# Nanobody replacements against an Arf-GAP domain-containing protein

The target is an Arf-GAP domain-containing protein.

Target sequence: MSSAMDFDNLIDQSIVFGKLRAISENKVCFDCSAKDPTWASVTYGGFLCIDCSCAHRNFGVHISFARSTNLDSWSPEQVRTMVFGGNNRAREFFKQDGWTDDVNMFEAKYPSRTANLYRQILADEVTKAMAE

Starting nanobody, numbered sequentially along the chain: QVQLQESGGGLVQAGGSLRLSCAASGTIFSITVMGWYRQAPGKERELVAGINYSGRIVYADSVKGRFTISRDNAKNTVYLQMNSLKPEDTAVYYCAVLELRLLRLSLLTTYWGQGTQVTVSS

Predicted complex (target, then binder):
Amino acid sequence: MSSAMDFDNLIDQSIVFGKLRAISENKVCFDCSAKDPTWASVTYGGFLCIDCSCAHRNFGVHISFARSTNLDSWSPEQVRTMVFGGNNRAREFFKQDGWTDDVNMFEAKYPSRTANLYRQILADEVTKAMAE
Amino acid sequence: QVQLQESGGGLVQAGGSLRLSCAASGTIFSITVMGWYRQAPGKERELVAGINYSGRIVYADSVKGRFTISRDNAKNTVYLQMNSLKPEDTAVYYCAVLELRLLRLSLLTTYWGQGTQVTVSS
Repeated sequence: MSSAMDFDNLIDQSIVFGKLRAISENKVCFDCSAKDPTWASVTYGGFLCIDCSCAHRNFGVHISFARSTNLDSWSPEQVRTMVFGGNNRAREFFKQDGWTDDVNMFEAKYPSRTANLYRQILADEVTKAMAE
Repeated sequence: QVQLQESGGGLVQAGGSLRLSCAASGTIFSITVMGWYRQAPGKERELVAGINYSGRIVYADSVKGRFTISRDNAKNTVYLQMNSLKPEDTAVYYCAVLELRLLRLSLLTTYWGQGTQVTVSS
């Protein structure tokens, strides 16, 4: 337990997020068209502009936990969630249930069963990866 | 895939020294953390020392002041200098690296070496 966490605690957050933000899918905010988002929802593994991250904070952490990739400290679990997530994976998952980025579905989207299922899938993958 | 090659293990008298080396090769994207674990018979595998790309280091309490980890980022190689060795340090020592891959699916994966035996006789 502690030995596995100690190795993961050496993950350099700035290097990992720098590489993740360079992927084309993550250069546009998950919820809007803003360029080069530096905030994220830890819950859904998606990169967000500051304005959308503020909107996520209004839901409360039990629905979406928004943090800055630059200004906040992230746990290894949270970093791994962003590695497994990414904006395209989230978009594809929400799209299969009819949620799109182009509609004003924001207020219904994140409390939805789709969002809850997606966050559980990511959490399970992170747990499995950390046990390996 | 990343392949790890350990070297430097062996038999040594208590109070002696050994230097372990581990070189990563193959198809390598970004090695973020490198380190050493050990496993003694009948015990769980435990972290001995780890070092990240920027040089931040952790040690197990049982080896602090006796072991020194370092890495050569250009050679993708990690070293463990083990001084003042005790019989309790007897174990198989495993090299480990954490690699970030940014392919179609981004992955953060731990790779393990095959292990090298360190035996400290009293």

All structures and binding changes here come from a prediction model and its scoring of each variant's interface, not from measurement.

## Trial 1: S30V and R56N

Together, S30V in the binder's CDR1 and R56N in CDR2 are predicted to stabilize the complex. S30 only grazes target K19, whereas V30 packs against it, plausibly because valine suits the hydrocarbon part of a lysine. R56 hydrogen-bonds to the backbone of target N9 and rests on target L10, while the shorter N56 hardly reaches L10. Binder L98 also gains contact with target F7.

The new packing may outweigh what the arginine supplied, though neither replacement is tested alone. Both carry forward in the best design so far.

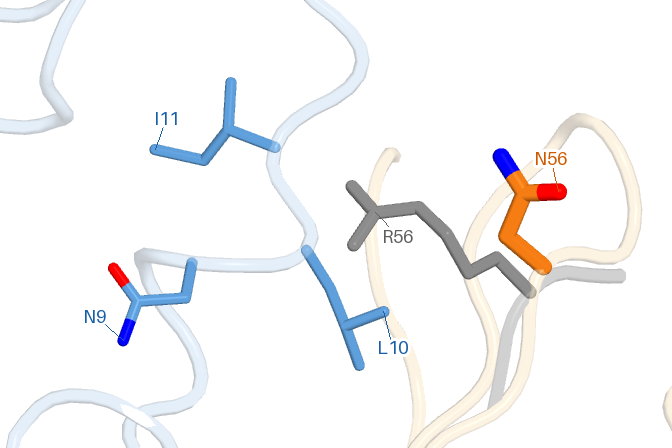
R56N beside target N9, L10 and I11, with the old side chain gray, the new one orange and target residues blue. The close-ups each come from a single predicted structure, whose polar contacts are dashed; the text follows the consensus of the predictions, so the two can differ.

## Trial 2: M34V

With M34V in CDR1, the variant outperforms the best design so far in silico. Methionine and valine both just brush target F7, so the contacts do not explain the gain. A β-branched residue might support the local backbone better, but that is conjecture. V34 is kept.

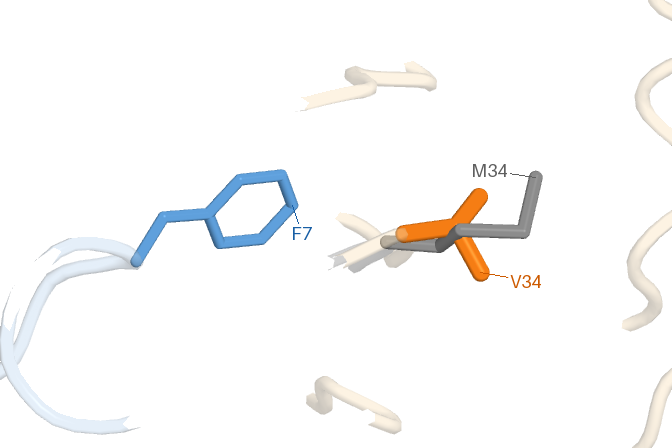
M34V next to target F7.

## Trial 3: V34M and A96F

Pairing the reversal V34M with A96F in CDR3 is inferior by the score. M34 has no consistent target contact, and F96 lies against target F7 as alanine does. Binder V33 gains target I11, but the framework suffers: binder Y37 loses a hydrogen bond to the F7 backbone, and binder L47 loses its packing with target M5 and F7.

The added ring may push F7 away from the framework. However, V34M undoes a favorable replacement, so A96F cannot take the blame alone. Neither is kept.

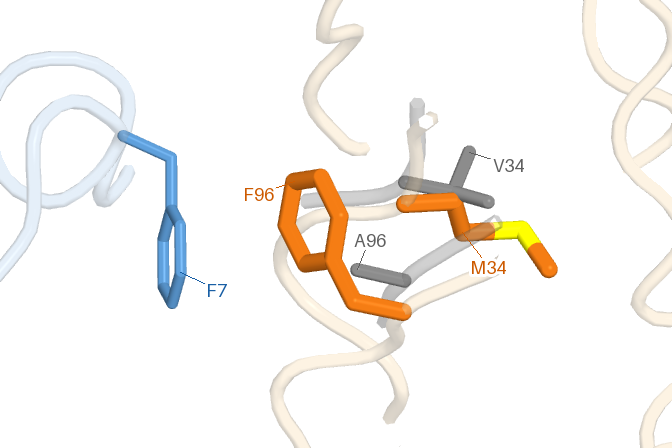
A96F and V34M around target F7.

## Trial 4: G50I and L108A

G50I in CDR2 plus L108A in CDR3 is predicted to destabilize the complex severely. In the best design so far, G50 sits at the edge of target L10, while L108 packs against target R80 and V83 and hydrogen-bonds to R80 through its backbone.

The variant has no reliable binding pose, so its contacts are unknown. Isoleucine may crowd L10, and alanine probably gives up much of leucine's packing. Both are dropped.

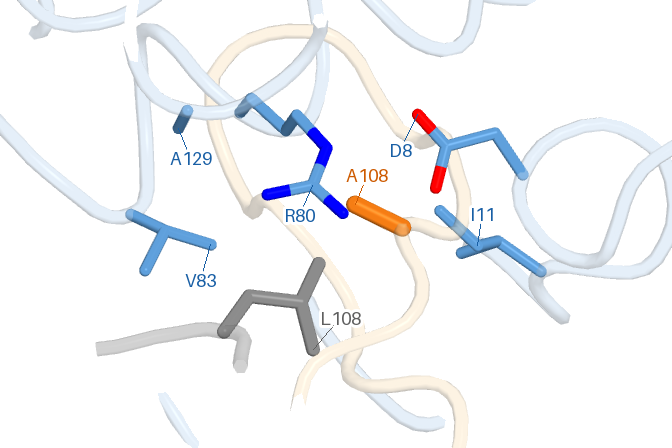
L108A laid onto the earlier design's pose, near target D8, I11, R80 and V83.

## Trial 5: V33W and L102Q

A variant carrying V33W in CDR1 and L102Q in CDR3 underperforms badly in silico and is discarded. V33 nestles against target F7 and L10, and L102 lies along target K19. After the replacements, the nanobody cannot be placed with confidence. Tryptophan may be too large for valine's space, and polar glutamine may be a poorer partner for the lysine's carbon chain.

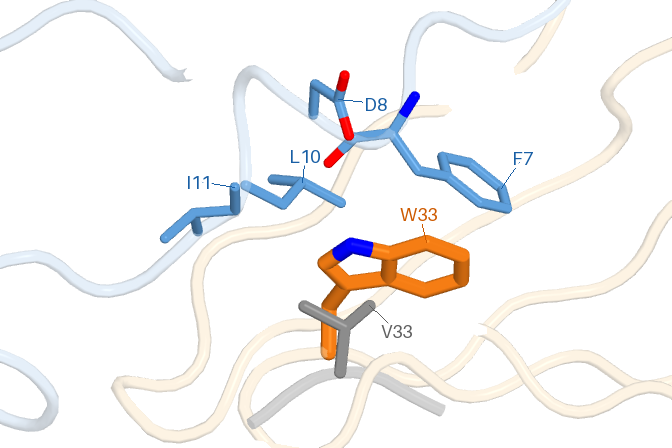
V33W among target F7, D8, L10 and I11.

## Trial 6: S54R and A96L

By the score, S54R in CDR2 combined with A96L in CDR3 is far inferior. S54 hydrogen-bonds to target D12, and A96 meets target F7. Arginine could in principle pair with the aspartate, but no trustworthy pose emerges to support that. It may be too long for serine's role, or leucine may crowd F7. S54 and A96 stay.

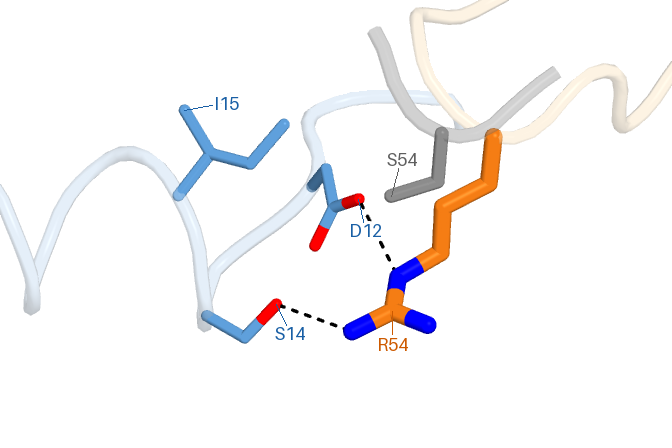
S54R with target D12, S14 and I15.

## Trial 7: A96Y and L98F

The CDR3 replacements A96Y and L98F are predicted to destabilize the complex greatly. A96 and L98 both pack against target F7, and L98 also reaches target I11. The new contacts cannot be assigned reliably. One reading is that the added rings fill the space needed by the target's own phenylalanine. Neither carries forward.

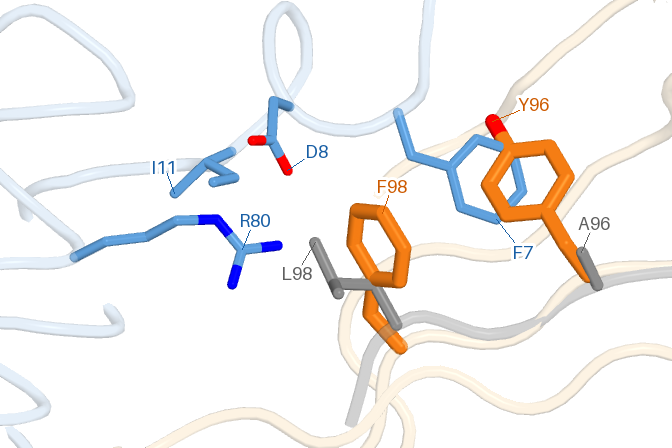
L98F and A96Y laid onto the earlier design's pose, with target F7, D8, I11 and R80.

## Trial 8: V58P

V58P in CDR2 performs about the same in silico as the best design so far. Proline, like valine, packs against target M5 and L10. Both are compact and nonpolar, which may explain the tie, and proline's backbone constraint appears tolerated here. V58 remains.

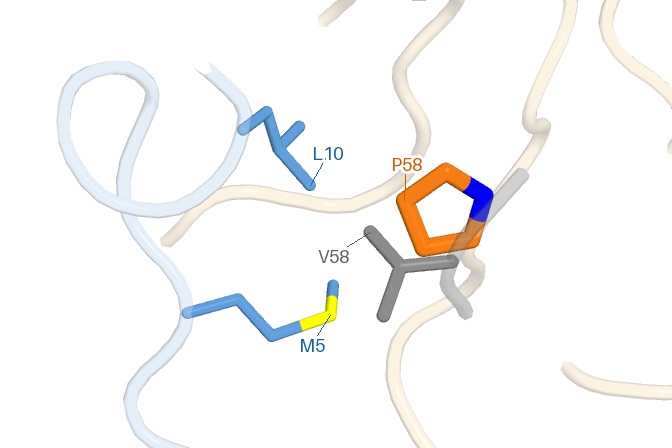
V58P beside target M5 and L10.

## Trial 9: G35P, A96M and L108W

Combining G35P in CDR1 with A96M and L108W in CDR3 gives a design that is much inferior by the score. G35 skims target F7, A96 packs against it, and L108 engages target R80 and V83. The variant's binding mode is uncertain. Proline could distort the strand, methionine could crowd F7, or tryptophan could overfill leucine's site. All three are set aside.

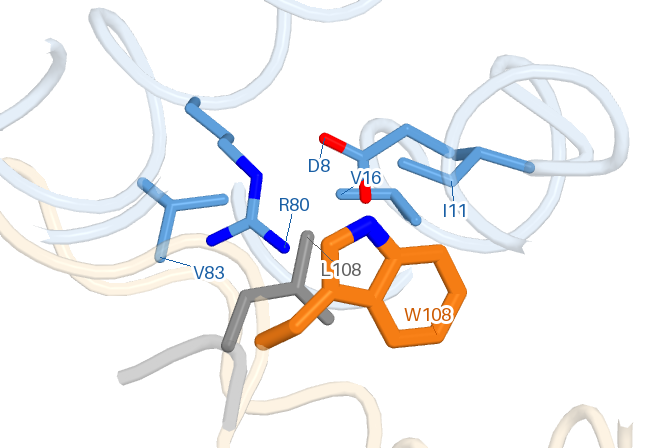
L108W laid onto the earlier design's pose, with target D8, I11, V16, R80 and V83.

## Trial 10: L102R

On its own, L102R in CDR3 underperforms in silico. Leucine packs against target K19, whereas arginine contacts target I23 and forms a salt bridge with target E25.

A new salt bridge is not automatically a gain. Charged groups pay to shed water, and this one comes at the cost of the K19 packing while putting positive charge near that lysine. Any of these could account for the result, and L102 stays.

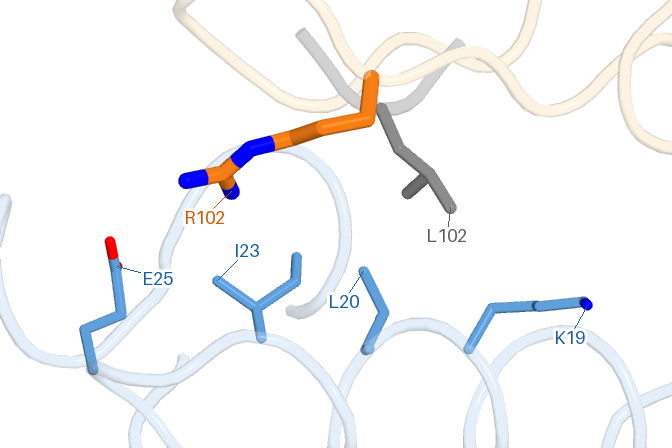
L102R near target K19, L20, I23 and E25.

## Trial 11: G35S and L100I

G35S in CDR1 and L100I in CDR3 are together predicted to destabilize the complex sharply. G35 lies just within reach of target F7, and L100 fits among target V16, K19 and V83. No dependable pose is found for the variant. Even serine may be too much beside F7, or isoleucine's earlier branch point may spoil leucine's fit. The pair is dropped.

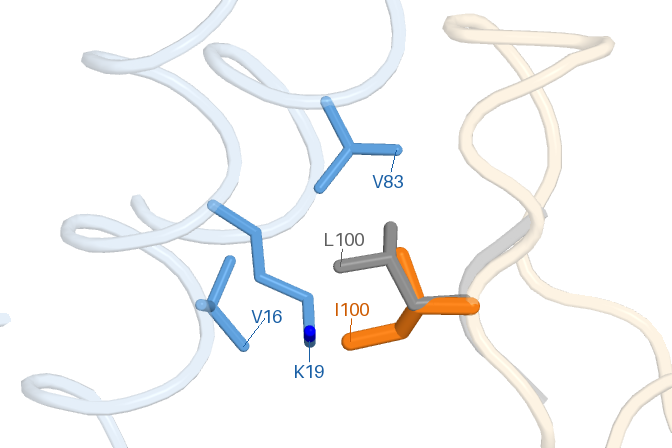
L100I with target V16, K19 and V83.

## Trial 12: T32M and V33I

With T32M and V33I in CDR1, the nanobody underperforms by a wide margin in silico. T32 makes only glancing contact with target V16, while V33 already sits against target F7 and L10. The variant's placement is too uncertain to read contacts from. As with V33W, extra bulk at position 33 may be the problem, but both trials include a second replacement. Neither change is kept.

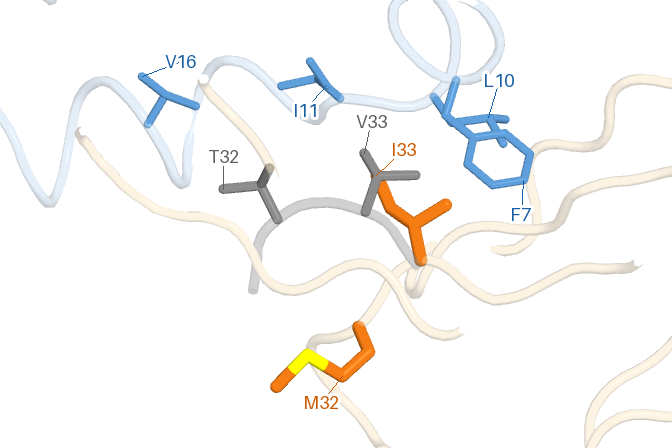
V33I and T32M beside target F7, L10, I11 and V16.

## Trial 13: T32V, V58W and R104S

The combination of T32V in CDR1, V58W in CDR2 and R104S in CDR3 is superior by the score. Where T32 grazes target V16, V32 packs against both I11 and V16. Exchanging a hydroxyl for a methyl plausibly suits this nonpolar patch while adding little bulk. W58 covers target M5 and L10 as valine does, with a broader side chain, and neither R104 nor S104 contacts the target consistently.

Binder V33 gains target I11, and binder N52 loses its packing with target L10 but keeps its hydrogen bond. The credit cannot be divided, and all three replacements enter the best design so far.

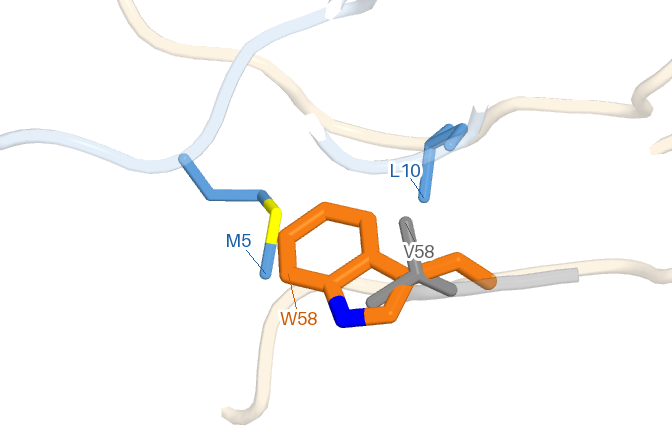
V58W beside target M5 and L10.

## Trial 14: V30I and N52W

Introducing V30I in CDR1 and N52W in CDR2 is predicted to destabilize the complex strongly. V30 rests on target K19, and N52 hydrogen-bonds to the backbone of target L10. The variant yields no convincing pose. Tryptophan is unlikely to reproduce the small amide's bonding geometry, though the larger residue at position 30 may also contribute. Both are discarded.

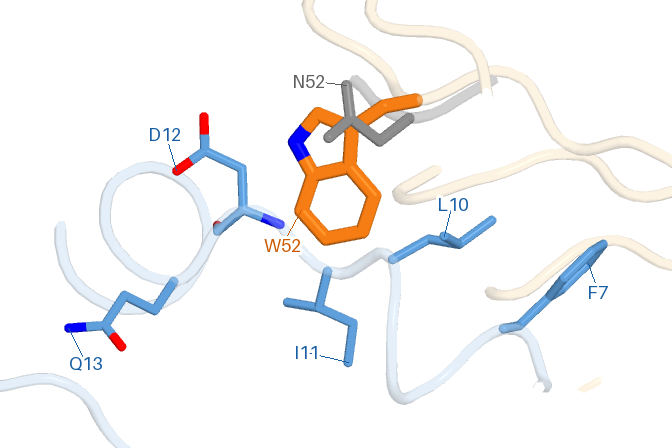
N52W laid onto the earlier design's pose, near target F7, L10, I11, D12 and Q13.

## Trial 15: V32T, W58V and L102P

The reversals V32T and W58V, joined by L102P in CDR3, underperform heavily in silico. T32 loses the packing with target I11 and only brushes V16, while V58 still contacts target M5 and L10. P102 scarcely reaches target K19, and binder S106 loses target V83.

Proline may reshape CDR3 as well as shortening the side chain, but the reversals could also contribute. None is kept.

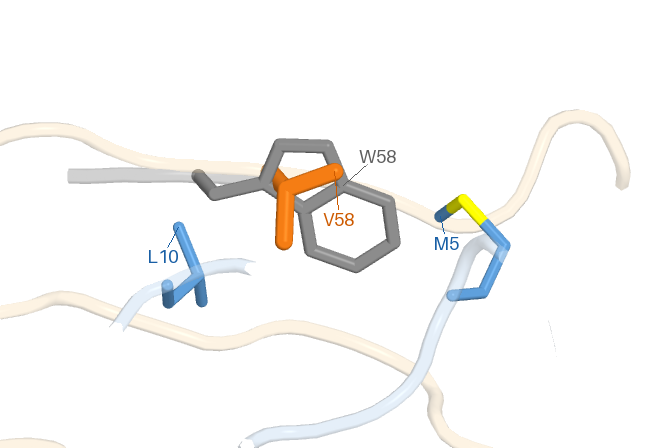
W58V with target M5 and L10.

## The resulting design

The best design overall carries S30V, T32V, M34V, R56N, V58W and R104S. It far outperforms the starting nanobody in silico, and its interface is predicted with confidence.

Final sequence: QVQLQESGGGLVQAGGSLRLSCAASGTIFVIVVVGWYRQAPGKERELVAGINYSGNIWYADSVKGRFTISRDNAKNTVYLQMNSLKPEDTAVYYCAVLELRLLSLSLLTTYWGQGTQVTVSS

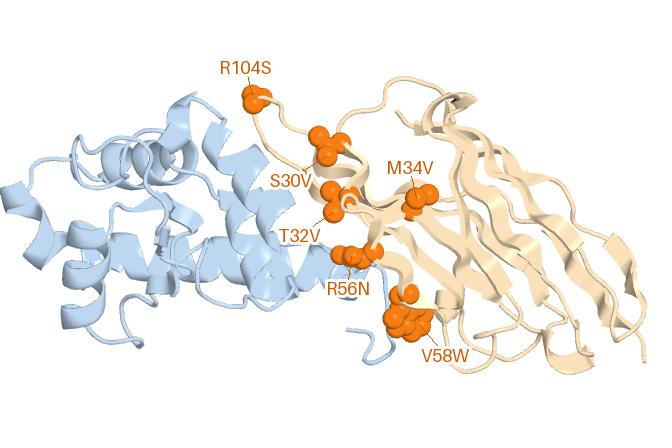
The whole final complex, with the target pale blue, the binder pale orange and side chains that differ from the start as orange spheres.

## What this target wants from a binder

The predictions favor closely fitted nonpolar packing. Binder V33, Y37, L47, A96 and L98 surround target F7, and binder V32 covers target I11 and V16. Binder position 58 meets target M5 and L10 with valine, proline or tryptophan. Aliphatic side chains at binder V30, L100 and L102 suit target K19, while binder L100, S106, L107 and L108 cover the helix bearing target R80, V83 and F84. Valine is favored over methionine at binder position 34, despite little contact.

The favored design also keeps small polar side chains at binder N52 and S54, which hydrogen-bond to the backbone of target L10 and to target D12.

The predictions argue against trading L102's packing for an arginine salt bridge, and against added bulk around target F7. Every variant that enlarges binder V33, G35 or A96 fares worse, as do those altering G50, N52, S54, L98, L100 or L108. These replacements all come in combinations, so they mark positions to treat cautiously without establishing the cost of each.